Scientist: The target is an Rrf2 family transcriptional regulator from Chloroflexota, possibly just one domain of it. The site is a mostly helical surface, and the binder is a nanobody.

The target sequence is: MHVPIKVDYAVRALVDISMNSPTGGFVRAADTAERTSIPKAYLAQVLHSLRKAGFVTSTRGPNGGHALALEASSIKLSQIMALLDTSDSLVQCLGDSQSCCQLPSCAQRYVWQNVEQAVYGVLDAVSIADLSRQTLSIRPDAAATYSARKVATG

The starting nanobody is: QVQLQESGGGLVQAGGSLRLSCAASGSSIKDRPMGWYRQAPGKQRELLASILARDILVYADSVKDRFTISRDNAKNTVYLQINSLKPEDTAVYYCNSLYSDDGDESIDYWGQGTQVTVSS

Numbering is sequential along each chain, with no antibody scheme. How do the two meet?

Colleague: The binder's CDR2 lies against target S78, Q79, A82 and Y120, with its R54 forming a salt bridge to target E116. CDR3 reaches target K6, S49, K52 and A53, while CDR1 touches target L83. All structures and outcomes here come from computational prediction and assessment of the interface, not from measurement.

Scientist: Each candidate is compared with the best design so far, the parent. What does L52H do in CDR2?

Colleague: It underperforms in silico. Leucine rests against target Q79 and A82, whereas histidine keeps only A82 and the binder adopts a different pose. A polar ring may fit this spot less well.

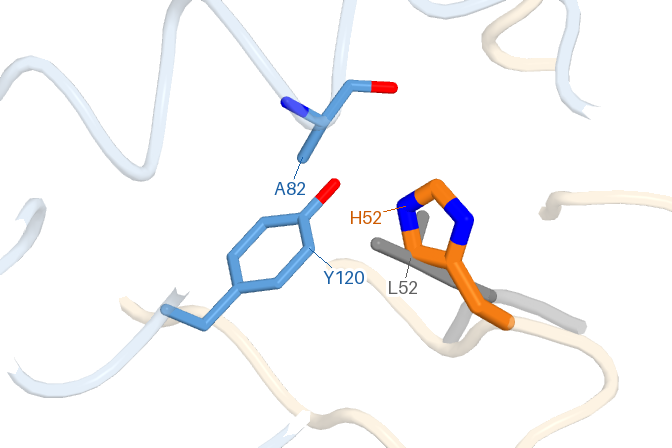
L52H beside target A82 and Y120, with the old binder overlaid on the new pose, the old side chain gray, the new one orange and target residues blue. The close-ups each come from a single predicted structure, whose polar contacts are dashed; only those that persist from model to model count as bonds in the text.

Scientist: What about V58S in CDR2 with L98Y in CDR3?

Colleague: The predicted effect is negative. Valine's contact with target Q79 and leucine's with target A53 both become glancing. Binder Y99 also loses target K6, S49 and L84. Looser packing may outweigh a new backbone hydrogen bond from binder L57 to target Q79, though neither change can be singled out.

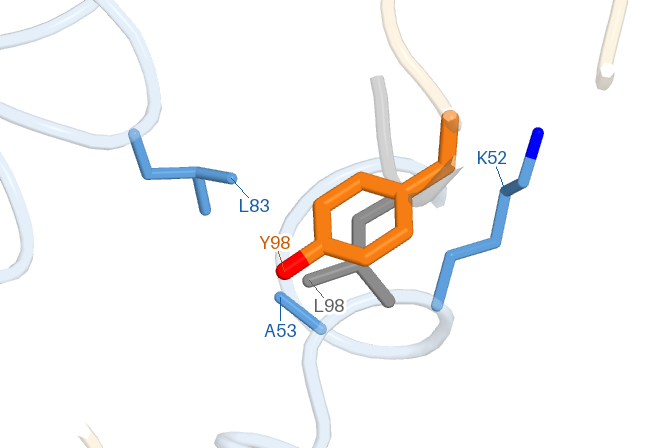
L98Y near target K52, A53 and L83.

Scientist: And P33R in CDR1 with S50I in CDR2?

Colleague: This candidate outperforms in silico and becomes the parent. Proline touches only target L83; the longer arginine adds contact with target A53 and a hydrogen bond to its backbone. Isoleucine brushes target A53 and F55, where serine has no lasting contact. The pose shifts, and binder L57 gains a backbone hydrogen bond to target Q79, while binder Y37 and A53 lose their bonds to the target backbone. The credit belongs to the pair.

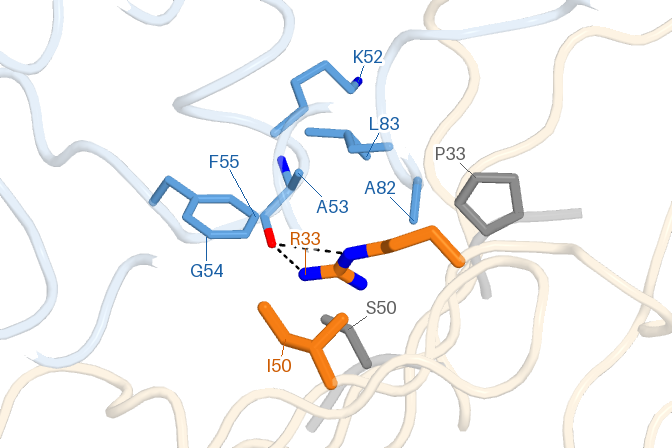
P33R and S50I with target K52, A53, G54, F55, A82 and L83.

Scientist: How does D31L in CDR1 fare alongside I56D in CDR2?

Colleague: The predicted effect is strongly negative. The candidate cannot be placed reliably, so its contacts are unknown. In the parent, D31 has no consistent partner, while I56 nestles against target S78, Q79, A82 and Y120. Putting a charge there is the likelier problem, but that is an inference.

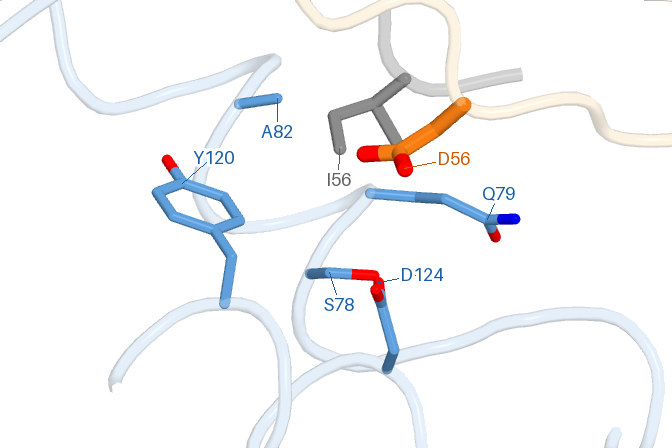
I56D with target S78, Q79, A82, Y120 and D124.

Scientist: What happens with G103S in CDR3?

Colleague: It outperforms in silico, so the serine carries forward. Neither residue holds a contact with the target, which leaves the gain unexplained. Serine might restrain the loop more than glycine does.

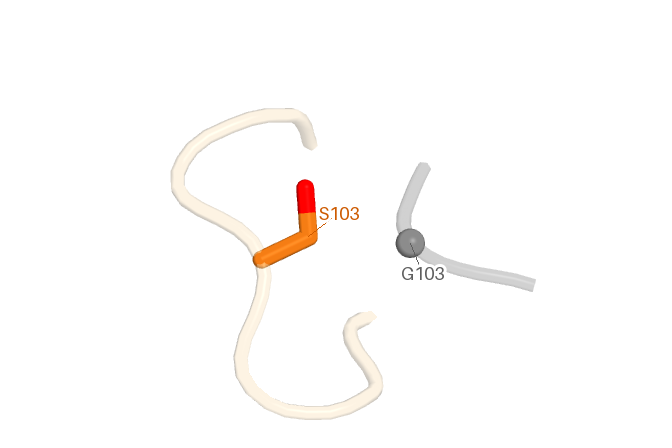
G103S, with the old binder overlaid on the new pose and no target residue near enough to draw.

Scientist: And the leucine isomer, I50L?

Colleague: The predicted effect is negative. Leucine sits more firmly on target A53, but binder R33 leaves that residue for the backbone of target L83. Binder S106 loses a backbone hydrogen bond to target K52, while binder D61 gains a bond to the backbone of target E71. These trades offer no clear explanation.

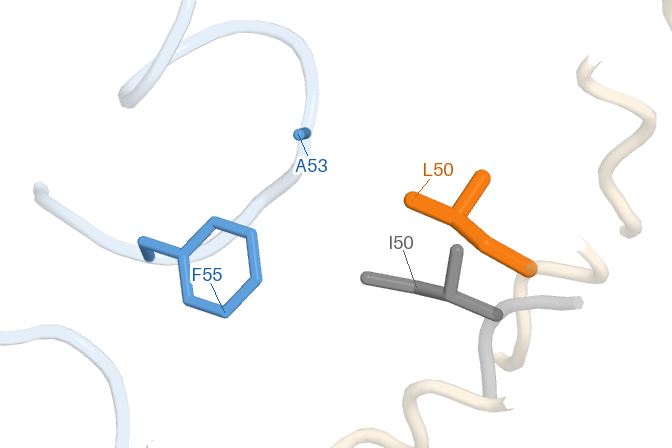
I50L beside target A53 and F55.

Scientist: Suppose L57Y in CDR2 is combined with L98P?

Colleague: That underperforms badly in silico. Position 57 keeps its hydrogen bond to target Q79, which uses the binder's backbone. L98 lies against target K52 and A53, but proline only grazes K52. The pose shifts, and binder L47 loses target G54. Proline may both remove packing and distort CDR3, although the tyrosine could contribute.

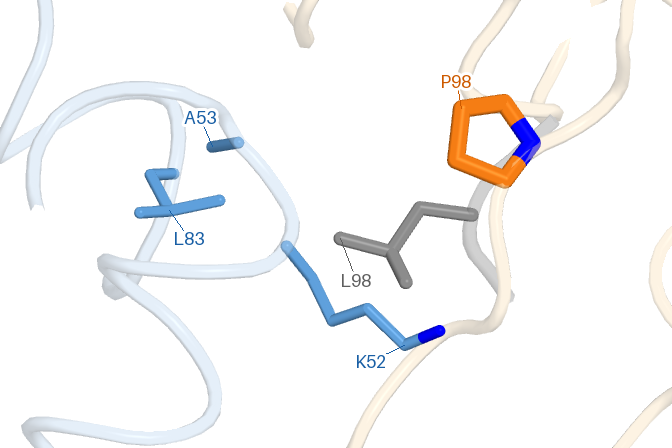
L98P with target K52, A53 and L83.

Scientist: What of L57F with D102E in CDR3?

Colleague: The predicted effect is negative. Phenylalanine preserves the backbone bond to target Q79. Glutamate reaches further than the unengaged aspartate, forming a salt bridge with target K6 and touching T86, yet the pair still loses ground. An aromatic ring at 57 may be costly, but it never appears alone.

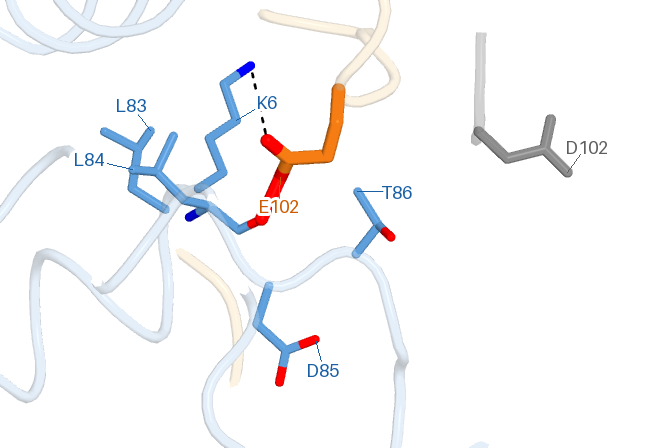
D102E near target K6, L83, L84, D85 and T86, with the old binder overlaid on the new pose.

Scientist: How about L52I with D102S?

Colleague: The candidate underperforms in silico. L52 covers target Q79, A82 and L83, whereas isoleucine meets target Y120 in a different pose. Position 102 stays unengaged with either residue. Together with the histidine result, this suggests that leucine's particular shape helps seat CDR2.

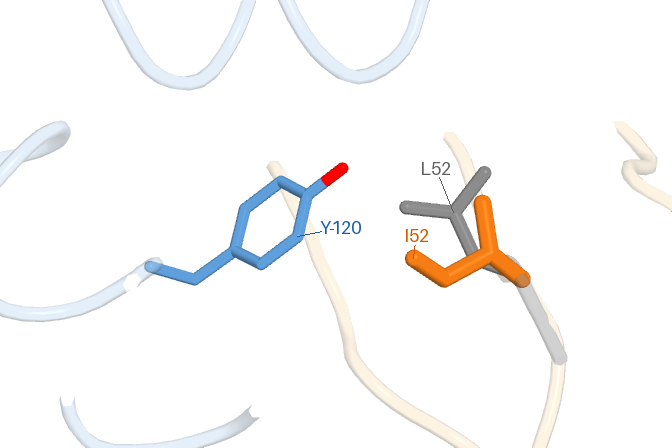
L52I beside target Y120, with the old binder overlaid on the new pose.

Scientist: What if I56D is paired with D104T in CDR3?

Colleague: The predicted effect is negative by a wide margin. Aspartate at 56 hydrogen-bonds to target S78 and still touches Q79, but it loses A82 and Y120 and sits near the like charge of target D124. Threonine firms up a faint contact with target Q45. Lost hydrophobic contact and repulsion at 56 plausibly dominate, consistent with the earlier I56D pair.

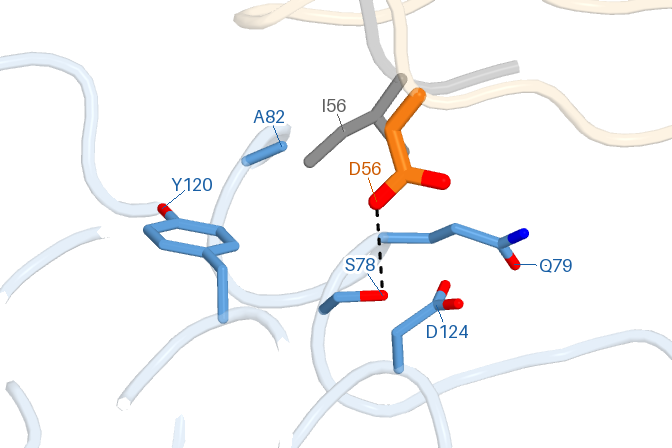
I56D among target S78, Q79, A82, Y120 and D124.

Scientist: And the reversal R33P, with S100T in CDR3?

Colleague: The predicted effect is roughly neutral, and the parent stays. Proline gives up arginine's hold on target A53 and L83. Threonine, unlike the serine, touches target L83 and makes a backbone hydrogen bond to target S49. The pose shifts, and these gains may offset the losses.

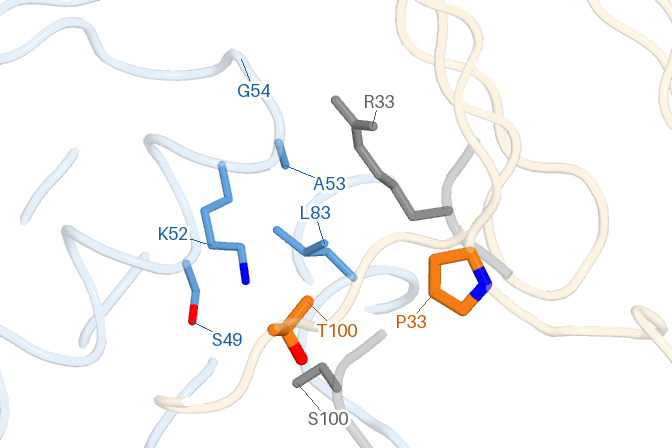
R33P and S100T with target S49, K52, A53, G54 and L83.

Scientist: What do D104E and I107T do in CDR3?

Colleague: They perform about level with the parent in silico and are not kept. Position 104 loses its faint touch on target Q45, and 107 picks up an equally faint one on target K52. Both are peripheral in this parent, which may explain the tolerance.

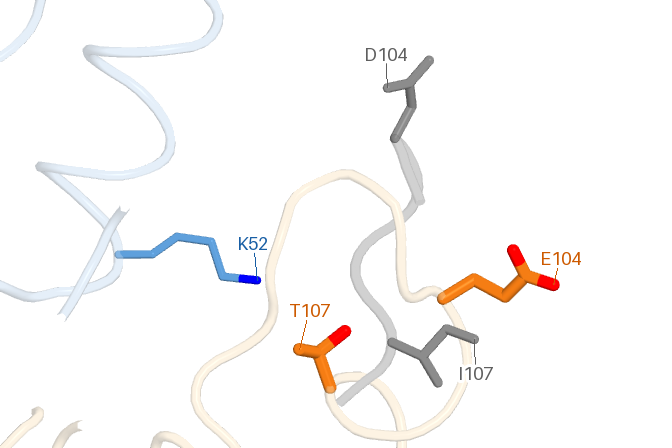
D104E and I107T near target K52, with the old binder overlaid on the new pose.

Scientist: And I56Y alone?

Colleague: It underperforms sharply in silico. Tyrosine keeps target S78 and Y120 and reaches D124, but gives up Q79 and A82. Framework D61 also loses target E71 and S74. The ring is probably too bulky for the space isoleucine fills.

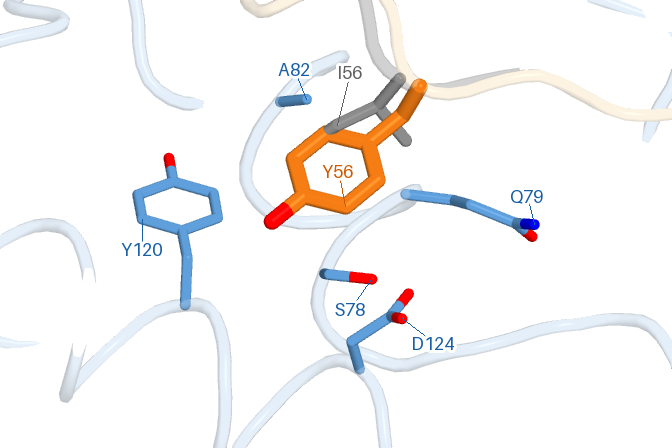
I56Y with target S78, Q79, A82, Y120 and D124.

Scientist: What about A53P in CDR2 with I107P?

Colleague: The predicted effect is positive, making this the new parent. Binder position 53 still only skims target A82, and 107 remains unengaged. However, binder R33 moves from target A53 to hydrogen-bond with the backbone of target A82, L83 and D85. Carbonyls at the end of a helix are natural partners for arginine. The prolines may stiffen the loops in a helpful shape, though their separate roles are unknown.

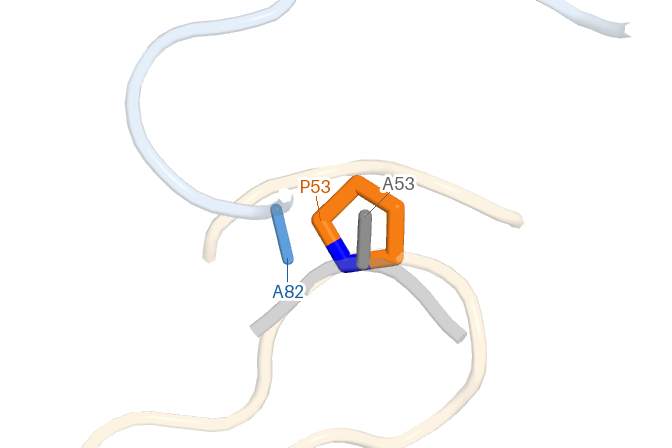
A53P beside target A82.

Scientist: How does R33W with I56Y turn out?

Colleague: It underperforms heavily in silico. Tryptophan touches target S49 and L83 and keeps the bond to L83's backbone, but loses those to A82 and D85. Tyrosine hydrogen-bonds to target D124 yet again loses Q79, as does binder V58. Since I56Y is damaging alone, tryptophan's share is uncertain.

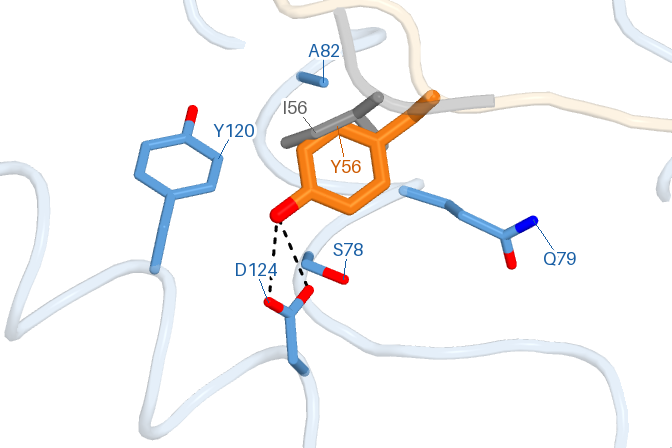
I56Y against target S78, Q79, A82, Y120 and D124.

Scientist: Which design is best overall?

Colleague: The one carrying P33R, S50I, A53P, G103S and I107P. It far outperforms the start in silico, with a confidently predicted interface.

Its sequence is: QVQLQESGGGLVQAGGSLRLSCAASGSSIKDRRMGWYRQAPGKQRELLAIILPRDILVYADSVKDRFTISRDNAKNTVYLQINSLKPEDTAVYYCNSLYSDDSDESPDYWGQGTQVTVSS

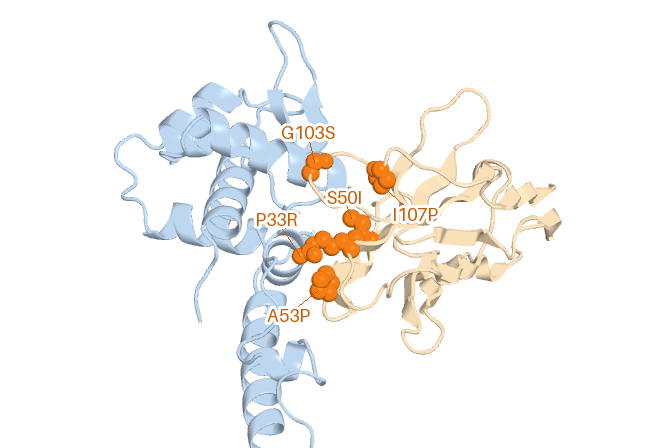
The final complex, with the target pale blue, the binder pale orange and side chains that differ from the start shown as orange spheres.

Scientist: So what does this target want from a binder?

Colleague: The predictions favor aliphatic CDR2 side chains over the target patch formed by S78, Q79, A82, L83 and Y120, especially binder I56 and L52, supported by V58. Binder L47, I50 and L98 give target A53 similar company.

Polar contacts surround that core in the best model. Binder R33 meets the backbone around target L83, although a candidate without it holds level, and binder R54 pairs with target E116. In CDR3, Y99 lies against target S49, K52 and L83, D104 pairs with target K6, and E105 and S106 hydrogen-bond to target H48 and K52, respectively. Serine at 103 and the proline pair at 53 and 107 are favored despite little direct contact.

The predictions argue against an acid or a bulky ring at binder position 56, and against swapping L52 or I50, even for an isomer. More tentatively, they disfavor aromatics at 57 and replacing L98. An added salt bridge or hydrogen bond is not expected to make up for a poorer fit in the core.